Interviewer: The target is a DUF1652 domain-containing protein from Pseudomonas graminis: MISTLELRHIIESSFLPQKCICTVNSVGTMTIQLMNPSTNQVDLTVPGIPISSLITMRAVADLVAQVREEHRLVLLSQRDSSSPLNSQG

The starting binder is a nanobody: QVQLVESGGGLVQAGGSLRLSCAASGFTFSRSTFWWYRQAPGKEREWVAAIRTVLGTTWYADSVKGRFTISRDNAKNTVYLQMNSLKPEDTAVYYCNVHFTGGGNEVEDYWGQGTQVTVSA

Backbone model:
Amino acid sequence: MISTLELRHIIESSFLPQKCICTVNSVGTMTIQLMNPSTNQVDLTVPGIPISSLITMRAVADLVAQVREEHRLVLLSQRDSSSPLNSQG
Amino acid sequence: QVQLVESGGGLVQAGGSLRLSCAASGFTFSRSTFWWYRQAPGKEREWVAAIRTVLGTTWYADSVKGRFTISRDNAKNTVYLQMNSLKPEDTAVYYCNVHFTGGGNEVEDYWGQGTQVTVSA
Repeated sequence: MISTLELRHIIESSFLPQKCICTVNSVGTMTIQLMNPSTNQVDLTVPGIPISSLITMRAVADLVAQVREEHRLVLLSQRDSSSPLNSQG
Repeated sequence: QVQLVESGGGLVQAGGSLRLSCAASGFTFSRSTFWWYRQAPGKEREWVAAIRTVLGTTWYADSVKGRFTISRDNAKNTVYLQMNSLKPEDTAVYYCNVHFTGGGNEVEDYWGQGTQVTVSA
């Protein structure tokens, strides 16, 4: 049985050295935020995760993997949109 | 303006099926987390299923695993709850709920009006 505090610590530690802020509201919904290490601004916010589904380490690992993939997609979209030339020129 | 409109509720016999829809507008659907909650008379509201629309990841309460399936259609901005093998204890008002971020990374939370599901013995 993992306490809410312990769950937040496990998730936040999974993203080190990148700063991750994990918050849980009073109704059991978690929001995960990943901070950009260069700017200290938020790279990604993943809201609305049900903490009652995070009762095994496999479930937590799956969530961490999903957040990493969403973060990768956001970073790719930022790189593409900031390019003065697309790959076709 | 954010809108969530549930539909598909009704009366069904035990063992039957229903599909609920939650049509959404007024925010970016494809980067949202949707929930279905239900509330039976005299009971507290409880979550049933959730979906993260980005990659389609789903979560289910133990009481509905294997019977209910949550899904989304990004082209129609709609989330579905397919309810199979219905039991009388599934009788409740079912609510759609969404969490998303606005333009300033601020999390927003909205609820639909609910749709009644009644399962007769």

How does it sit?

Designer: Every structure and binding outcome here is computed rather than measured. Numbering is sequential along each chain, not by an antibody scheme.

Binder T33, W35, A50, H99, T101 and V107 lie along the target strand spanning T45 to P50. Nearby, binder W47 hydrogen-bonds to target S52, and binder W59 covers target I49, P50 and S53. The binder's CDR2 loop sets R52, V54, L55 and T57 against a target helix bearing Q66, E69 and E70.

Interviewer: Estimate whether the binder substitutions T33R and L55Q together improve, impair or maintain binding.

Designer: They likely impair it greatly. In the parent sequence, our best design so far, T33 hydrogen-bonds to the backbone of target P47, and binder L55 rests on target E69 and E70. The variant cannot be placed reliably, and neither substitution can be blamed alone.

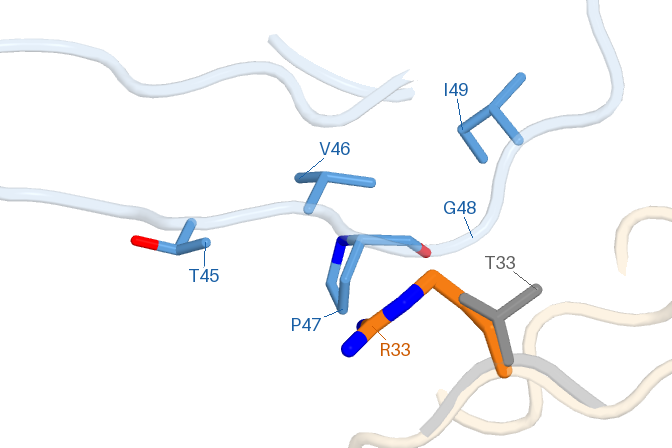
T33R laid onto the parent's pose near target T45 to I49, with the old side chain gray, the new one orange and target residues blue. In every panel, a dashed line is a polar contact in that particular model; the text follows the consensus of the predictions, so the two can differ.

Interviewer: Should I expect R31K to leave binding intact, or change it?

Designer: Expect it to stay intact. Binder R31 only grazes target V74, and lysine finds no lasting contact, so little seems at stake. Binder R52 gains contact with target Q66, but the parent sequence stays.

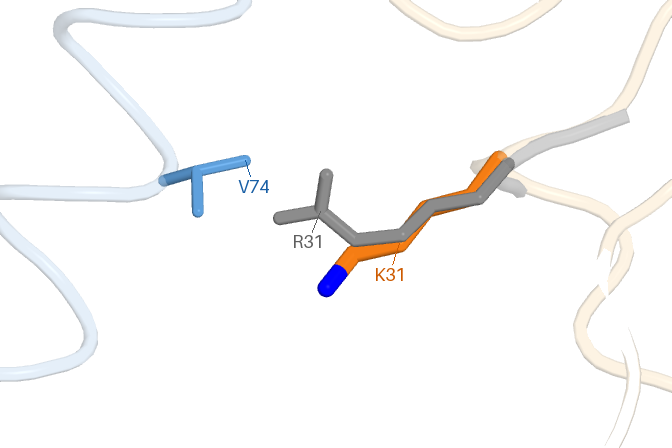
R31K beside target V74.

Interviewer: Is it true, as my colleague thinks, that T33L binds more poorly than the parent sequence?

Designer: Yes, it is predicted to bind far more poorly, with no dependable pose. Leucine lacks threonine's hydroxyl for bonding to the target's P47 backbone, and may be too bulky beside target G48.

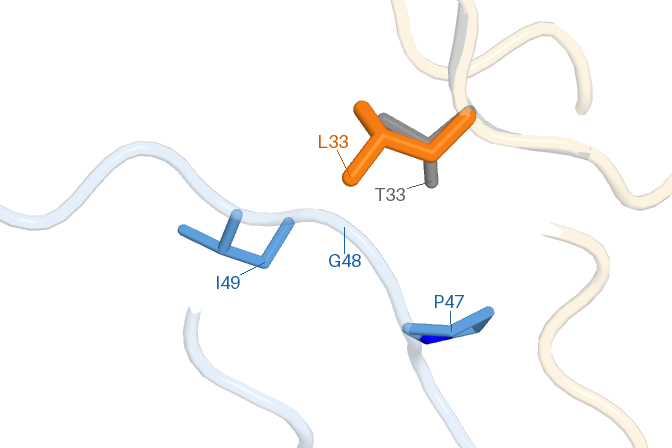
T33L laid onto the parent's pose near target P47, G48 and I49.

Interviewer: What is your estimate for R52K?

Designer: It likely impairs binding severely. Binder R52 lies against target V46 and forms a salt bridge with target E70. Lysine keeps the charge, yet the variant has no convincing placement, suggesting that arginine's reach and broad, flat tip matter.

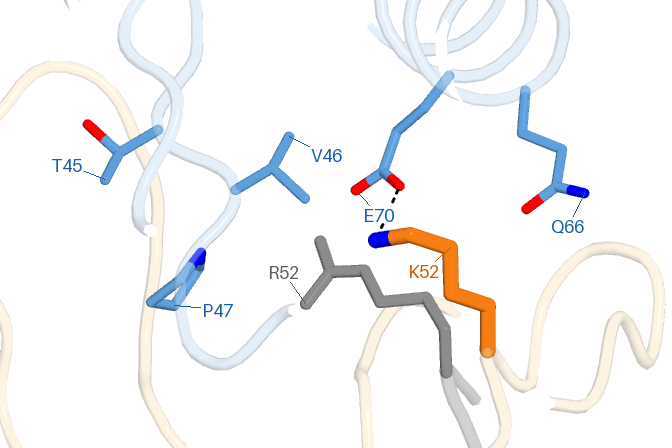
R52K near target V46, Q66 and E70.

Interviewer: Would T33N change binding or leave it intact?

Designer: It is predicted to change it, much for the worse, leaving the pose uncertain. Asparagine can hydrogen-bond, so polarity alone seems insufficient. Threonine's compact shape probably suits the space by target P47 and G48.

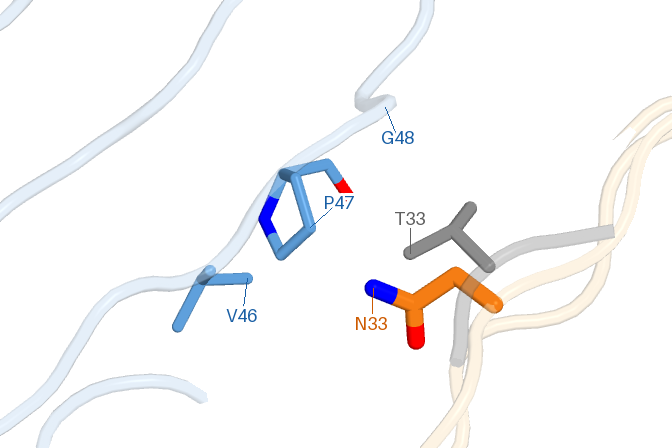
T33N laid onto the parent's pose near target V46, P47 and G48.

Interviewer: My colleague suspects that L55H with V107L weakens binding. Do you agree?

Designer: Yes, the predicted loss is large. In the parent sequence, L55 meets target E69 and E70, while binder V107 meets target P47. With no trustworthy arrangement for the variant, I cannot describe new contacts, and the two effects cannot be separated.

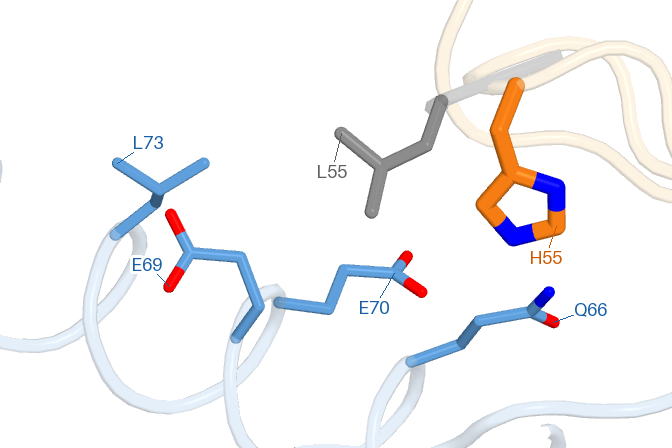
L55H near target Q66, E69, E70 and L73.

Interviewer: Estimate what T57M does to binding.

Designer: It likely improves it. Binder T57 hydrogen-bonds to target Q66. Methionine gives up that bond but still touches Q66 and reaches target D62 and L63, so its long, flexible side chain may cover the helix better. Binder L55 also gains contact with target Q66, while binder W35 leaves target T29. This variant becomes the parent sequence.

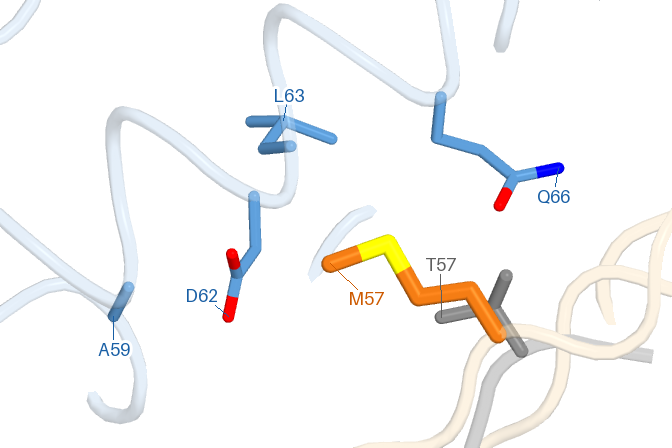
T57M near target A59, D62, L63 and Q66.

Interviewer: Should I expect L55Q alone to leave binding intact?

Designer: No, expect a large change for the worse. Leucine sits against target Q66 and E69, whereas glutamine only brushes those and target L73. Even polar side chains have hydrocarbon stretches, and leucine probably fits against these more snugly.

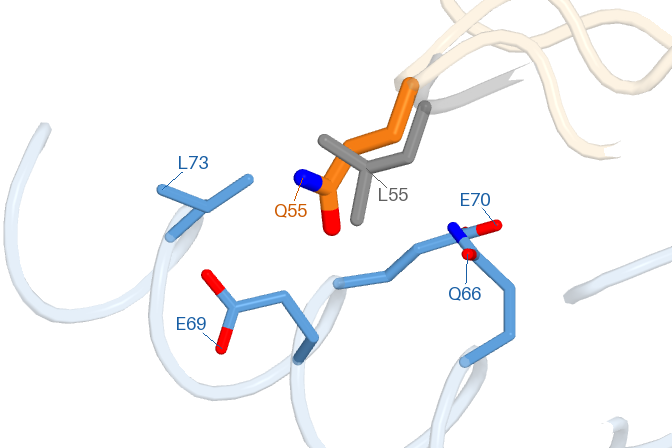
L55Q near target Q66, E69, E70 and L73.

Interviewer: Is my colleague right that G56M binds more poorly?

Designer: Yes, far more poorly in the prediction. Neither residue makes a stable target contact, but binder R52 loses its packing against target E70. Glycine allows backbone shapes that other residues resist, so methionine may distort CDR2.

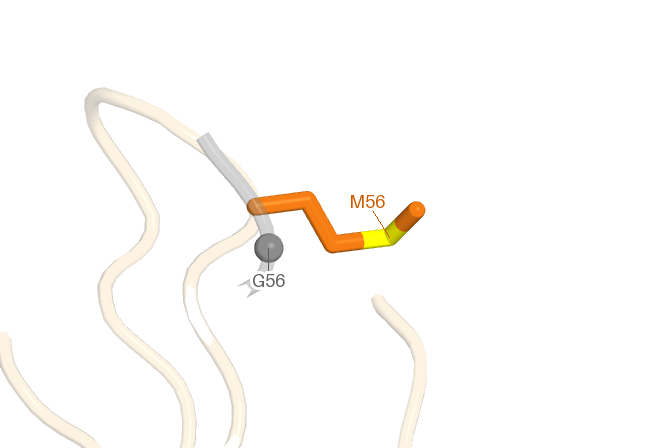
G56M, with no target residue close enough to draw.

Interviewer: Does M57N improve, impair or maintain binding?

Designer: It likely impairs it. Asparagine keeps contact with target Q66 but loses D62 and L63. Binder W59 picks up target Q66, which apparently does not compensate in this parent sequence.

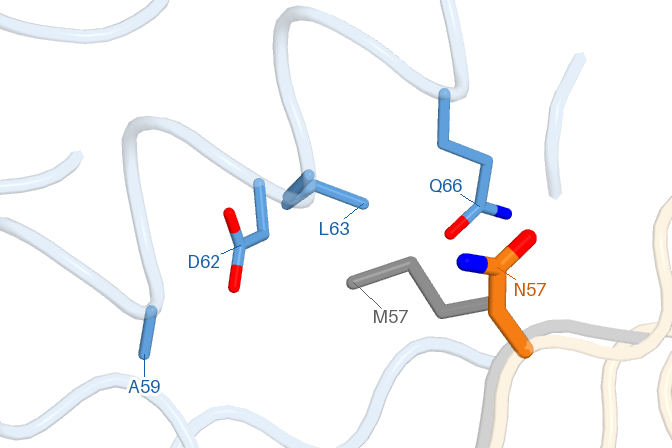
M57N near target A59, D62, L63 and Q66.

Interviewer: Would L55N with M57L leave binding intact, or change it?

Designer: The predicted change is sharply for the worse. Binder N55 hydrogen-bonds to target Q66, including its backbone, but loses leucine's contact with target E69. Binder L57 retains target L63 and Q66 without D62, and binder R52 stops packing against target E70. The new bonds seem not to repay the lost packing, though I cannot apportion the blame.

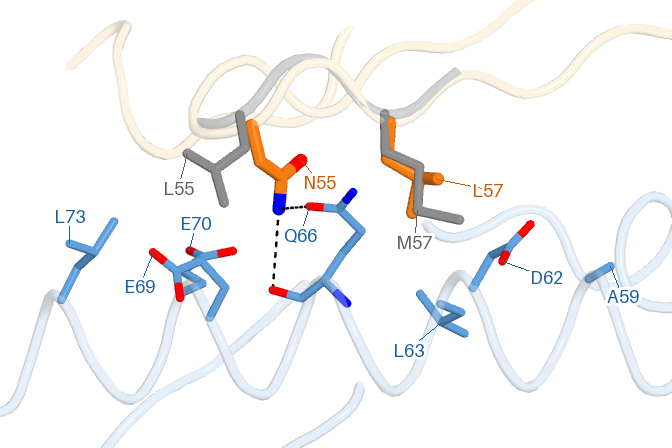
L55N and M57L near target D62, L63, Q66, E69 and E70.

Interviewer: My colleague thinks V54F binds more poorly than the parent sequence. Your opinion?

Designer: No, it is predicted to bind more strongly. Valine meets only target E70, while phenylalanine also reaches L73 and V74. The ring plausibly covers a hydrophobic patch beyond valine's reach. V54F joins T57M in the parent sequence.

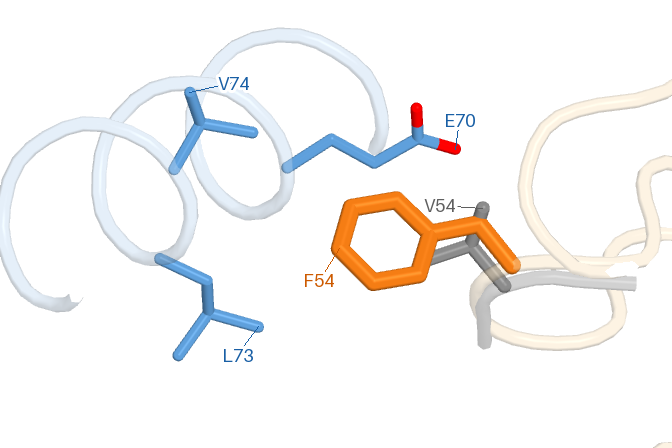
V54F near target E70, L73 and V74.

Interviewer: Estimate the effect of L55T.

Designer: It likely impairs binding greatly. Binder L55 now spans target Q66, E69, E70 and L73. Threonine holds only Q66, albeit with a hydrogen bond, and binder R52 again loses packing against target E70. Broad nonpolar coverage appears to be worth more here than that bond.

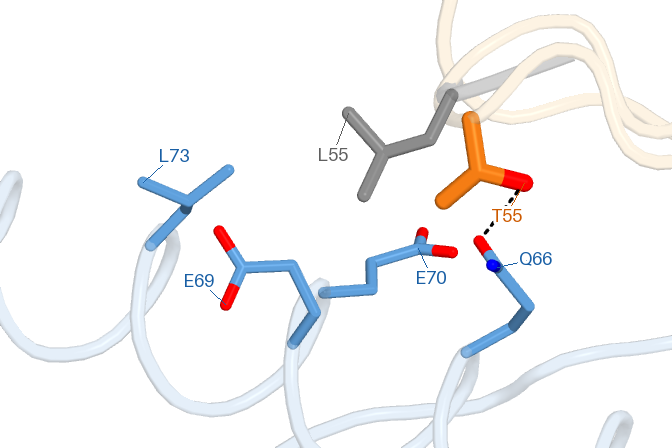
L55T near target Q66, E69, E70 and L73.

Interviewer: Should I expect R31W to change binding?

Designer: Yes, expect a change for the worse. Arginine only skims target L44 and V74, whereas tryptophan settles against both and target L85. These added contacts do not explain the decline.

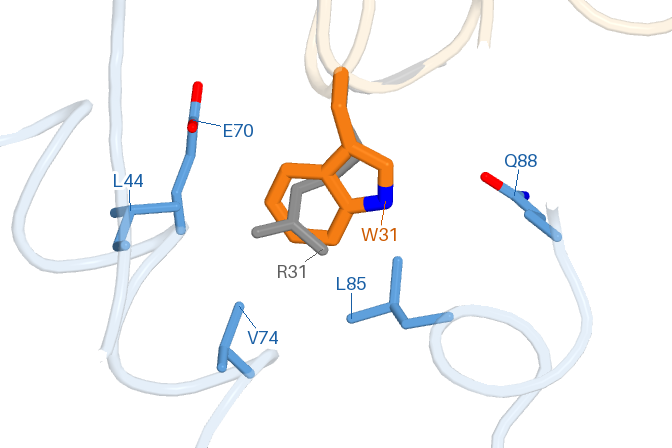
R31W near target L44, V74 and L85.

Interviewer: Is H99K a weaker binder, as my colleague believes?

Designer: Yes, it is predicted to be much weaker. Lysine keeps histidine's contacts with target P47 and G48 and adds T29, so lost contact is not the explanation. Perhaps a flexible, charged side chain suits this uncharged patch less well than a compact ring.

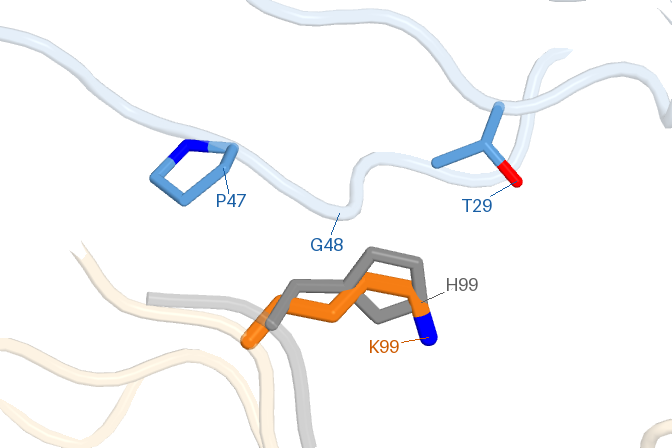
H99K near target T29, P47 and G48.

Interviewer: Estimate whether W35H with T101V improves, impairs or maintains binding.

Designer: The pair likely improves it. Binder H35 keeps tryptophan's hydrogen bond to the target's G48 backbone and its contact with P50, but no longer packs against G48. Binder V101 meets target T45, as threonine does. Binder W47 loses its hydrogen bond to target S52, and binder W59 leaves target I49. These contacts do not explain the gain, and neither substitution earns the credit alone. Both enter the parent sequence.

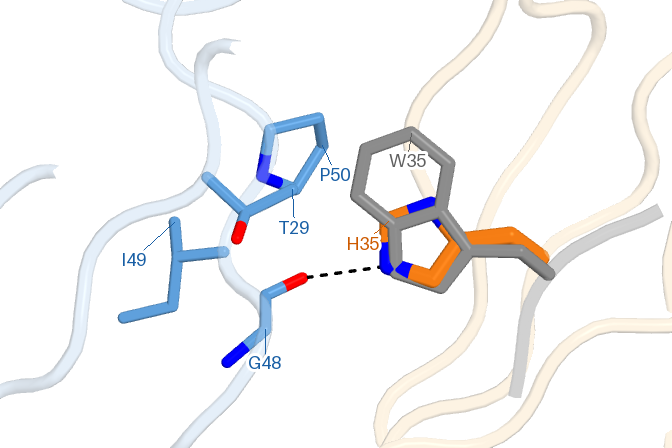
W35H near target T29, G48, I49 and P50.

Interviewer: In this parent sequence, should M57N leave binding intact, or change it?

Designer: It is predicted to leave it about intact. Asparagine again loses target D62 and L63 while keeping Q66, and binder L55 loses target Q66. Binder W59 gains target I49 and Q66, which may compensate. Methionine's advantage seems to depend on the surrounding sequence, but M57 stays.

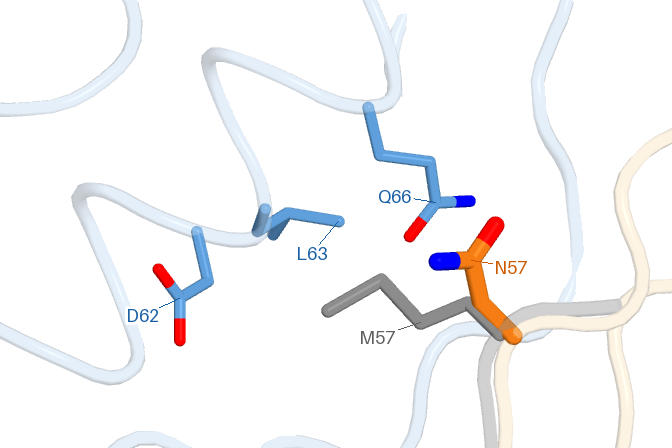
M57N near target D62, L63 and Q66.

Interviewer: My colleague expects R31Y to bind more poorly. Is that so?

Designer: No, predicted binding is comparable. Arginine's glancing contact with target V74 gives way to an equally faint one with target P47, consistent with a peripheral position. R31 stays.

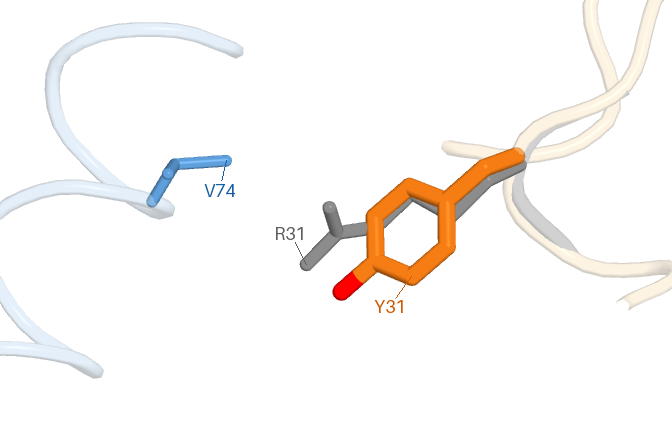
R31Y beside target V74.

Interviewer: Which design is best overall?

Designer: The one carrying W35H, V54F, T57M and T101V. It has a confidently modelled interface and is predicted to bind far better than the start: QVQLVESGGGLVQAGGSLRLSCAASGFTFSRSTFHWYRQAPGKEREWVAAIRTFLGMTWYADSVKGRFTISRDNAKNTVYLQMNSLKPEDTAVYYCNVHFVGGGNEVEDYWGQGTQVTVSA

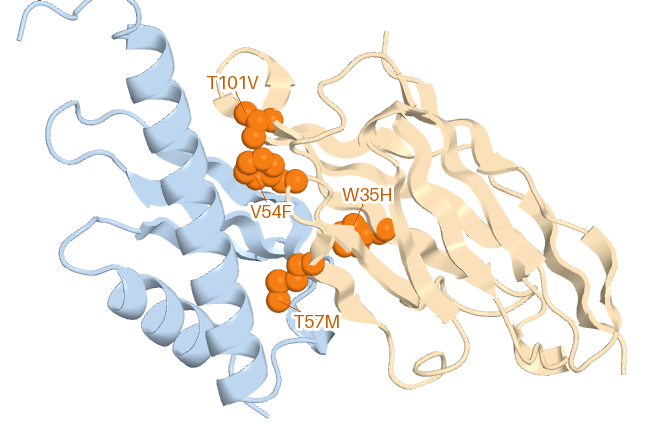
The final complex, with the target pale blue, the binder pale orange and the W35H, V54F, T57M and T101V side chains as orange spheres.

Interviewer: What does this target want from a binder?

Designer: Along the target strand, the predictions favor backbone hydrogen bonds from a compact threonine at binder position 33 and a ring at 35, with H35 and V101 supported only as a pair. They also favor histidine over lysine at 99. Binder W47, A50 and W59 surround target P50, though no variant tests them.

Along the target helix, they favor binder R52 for its salt bridge to target E70, followed by hydrophobic binder side chains: phenylalanine at 54, leucine at 55 and, depending on context, methionine at 57.

They argue against larger residues at binder position 33, lysine at 52, polar residues at 55 and methionine in place of G56. Position 31 tolerates lysine or tyrosine, but tryptophan is disfavored even though it touches more of the target.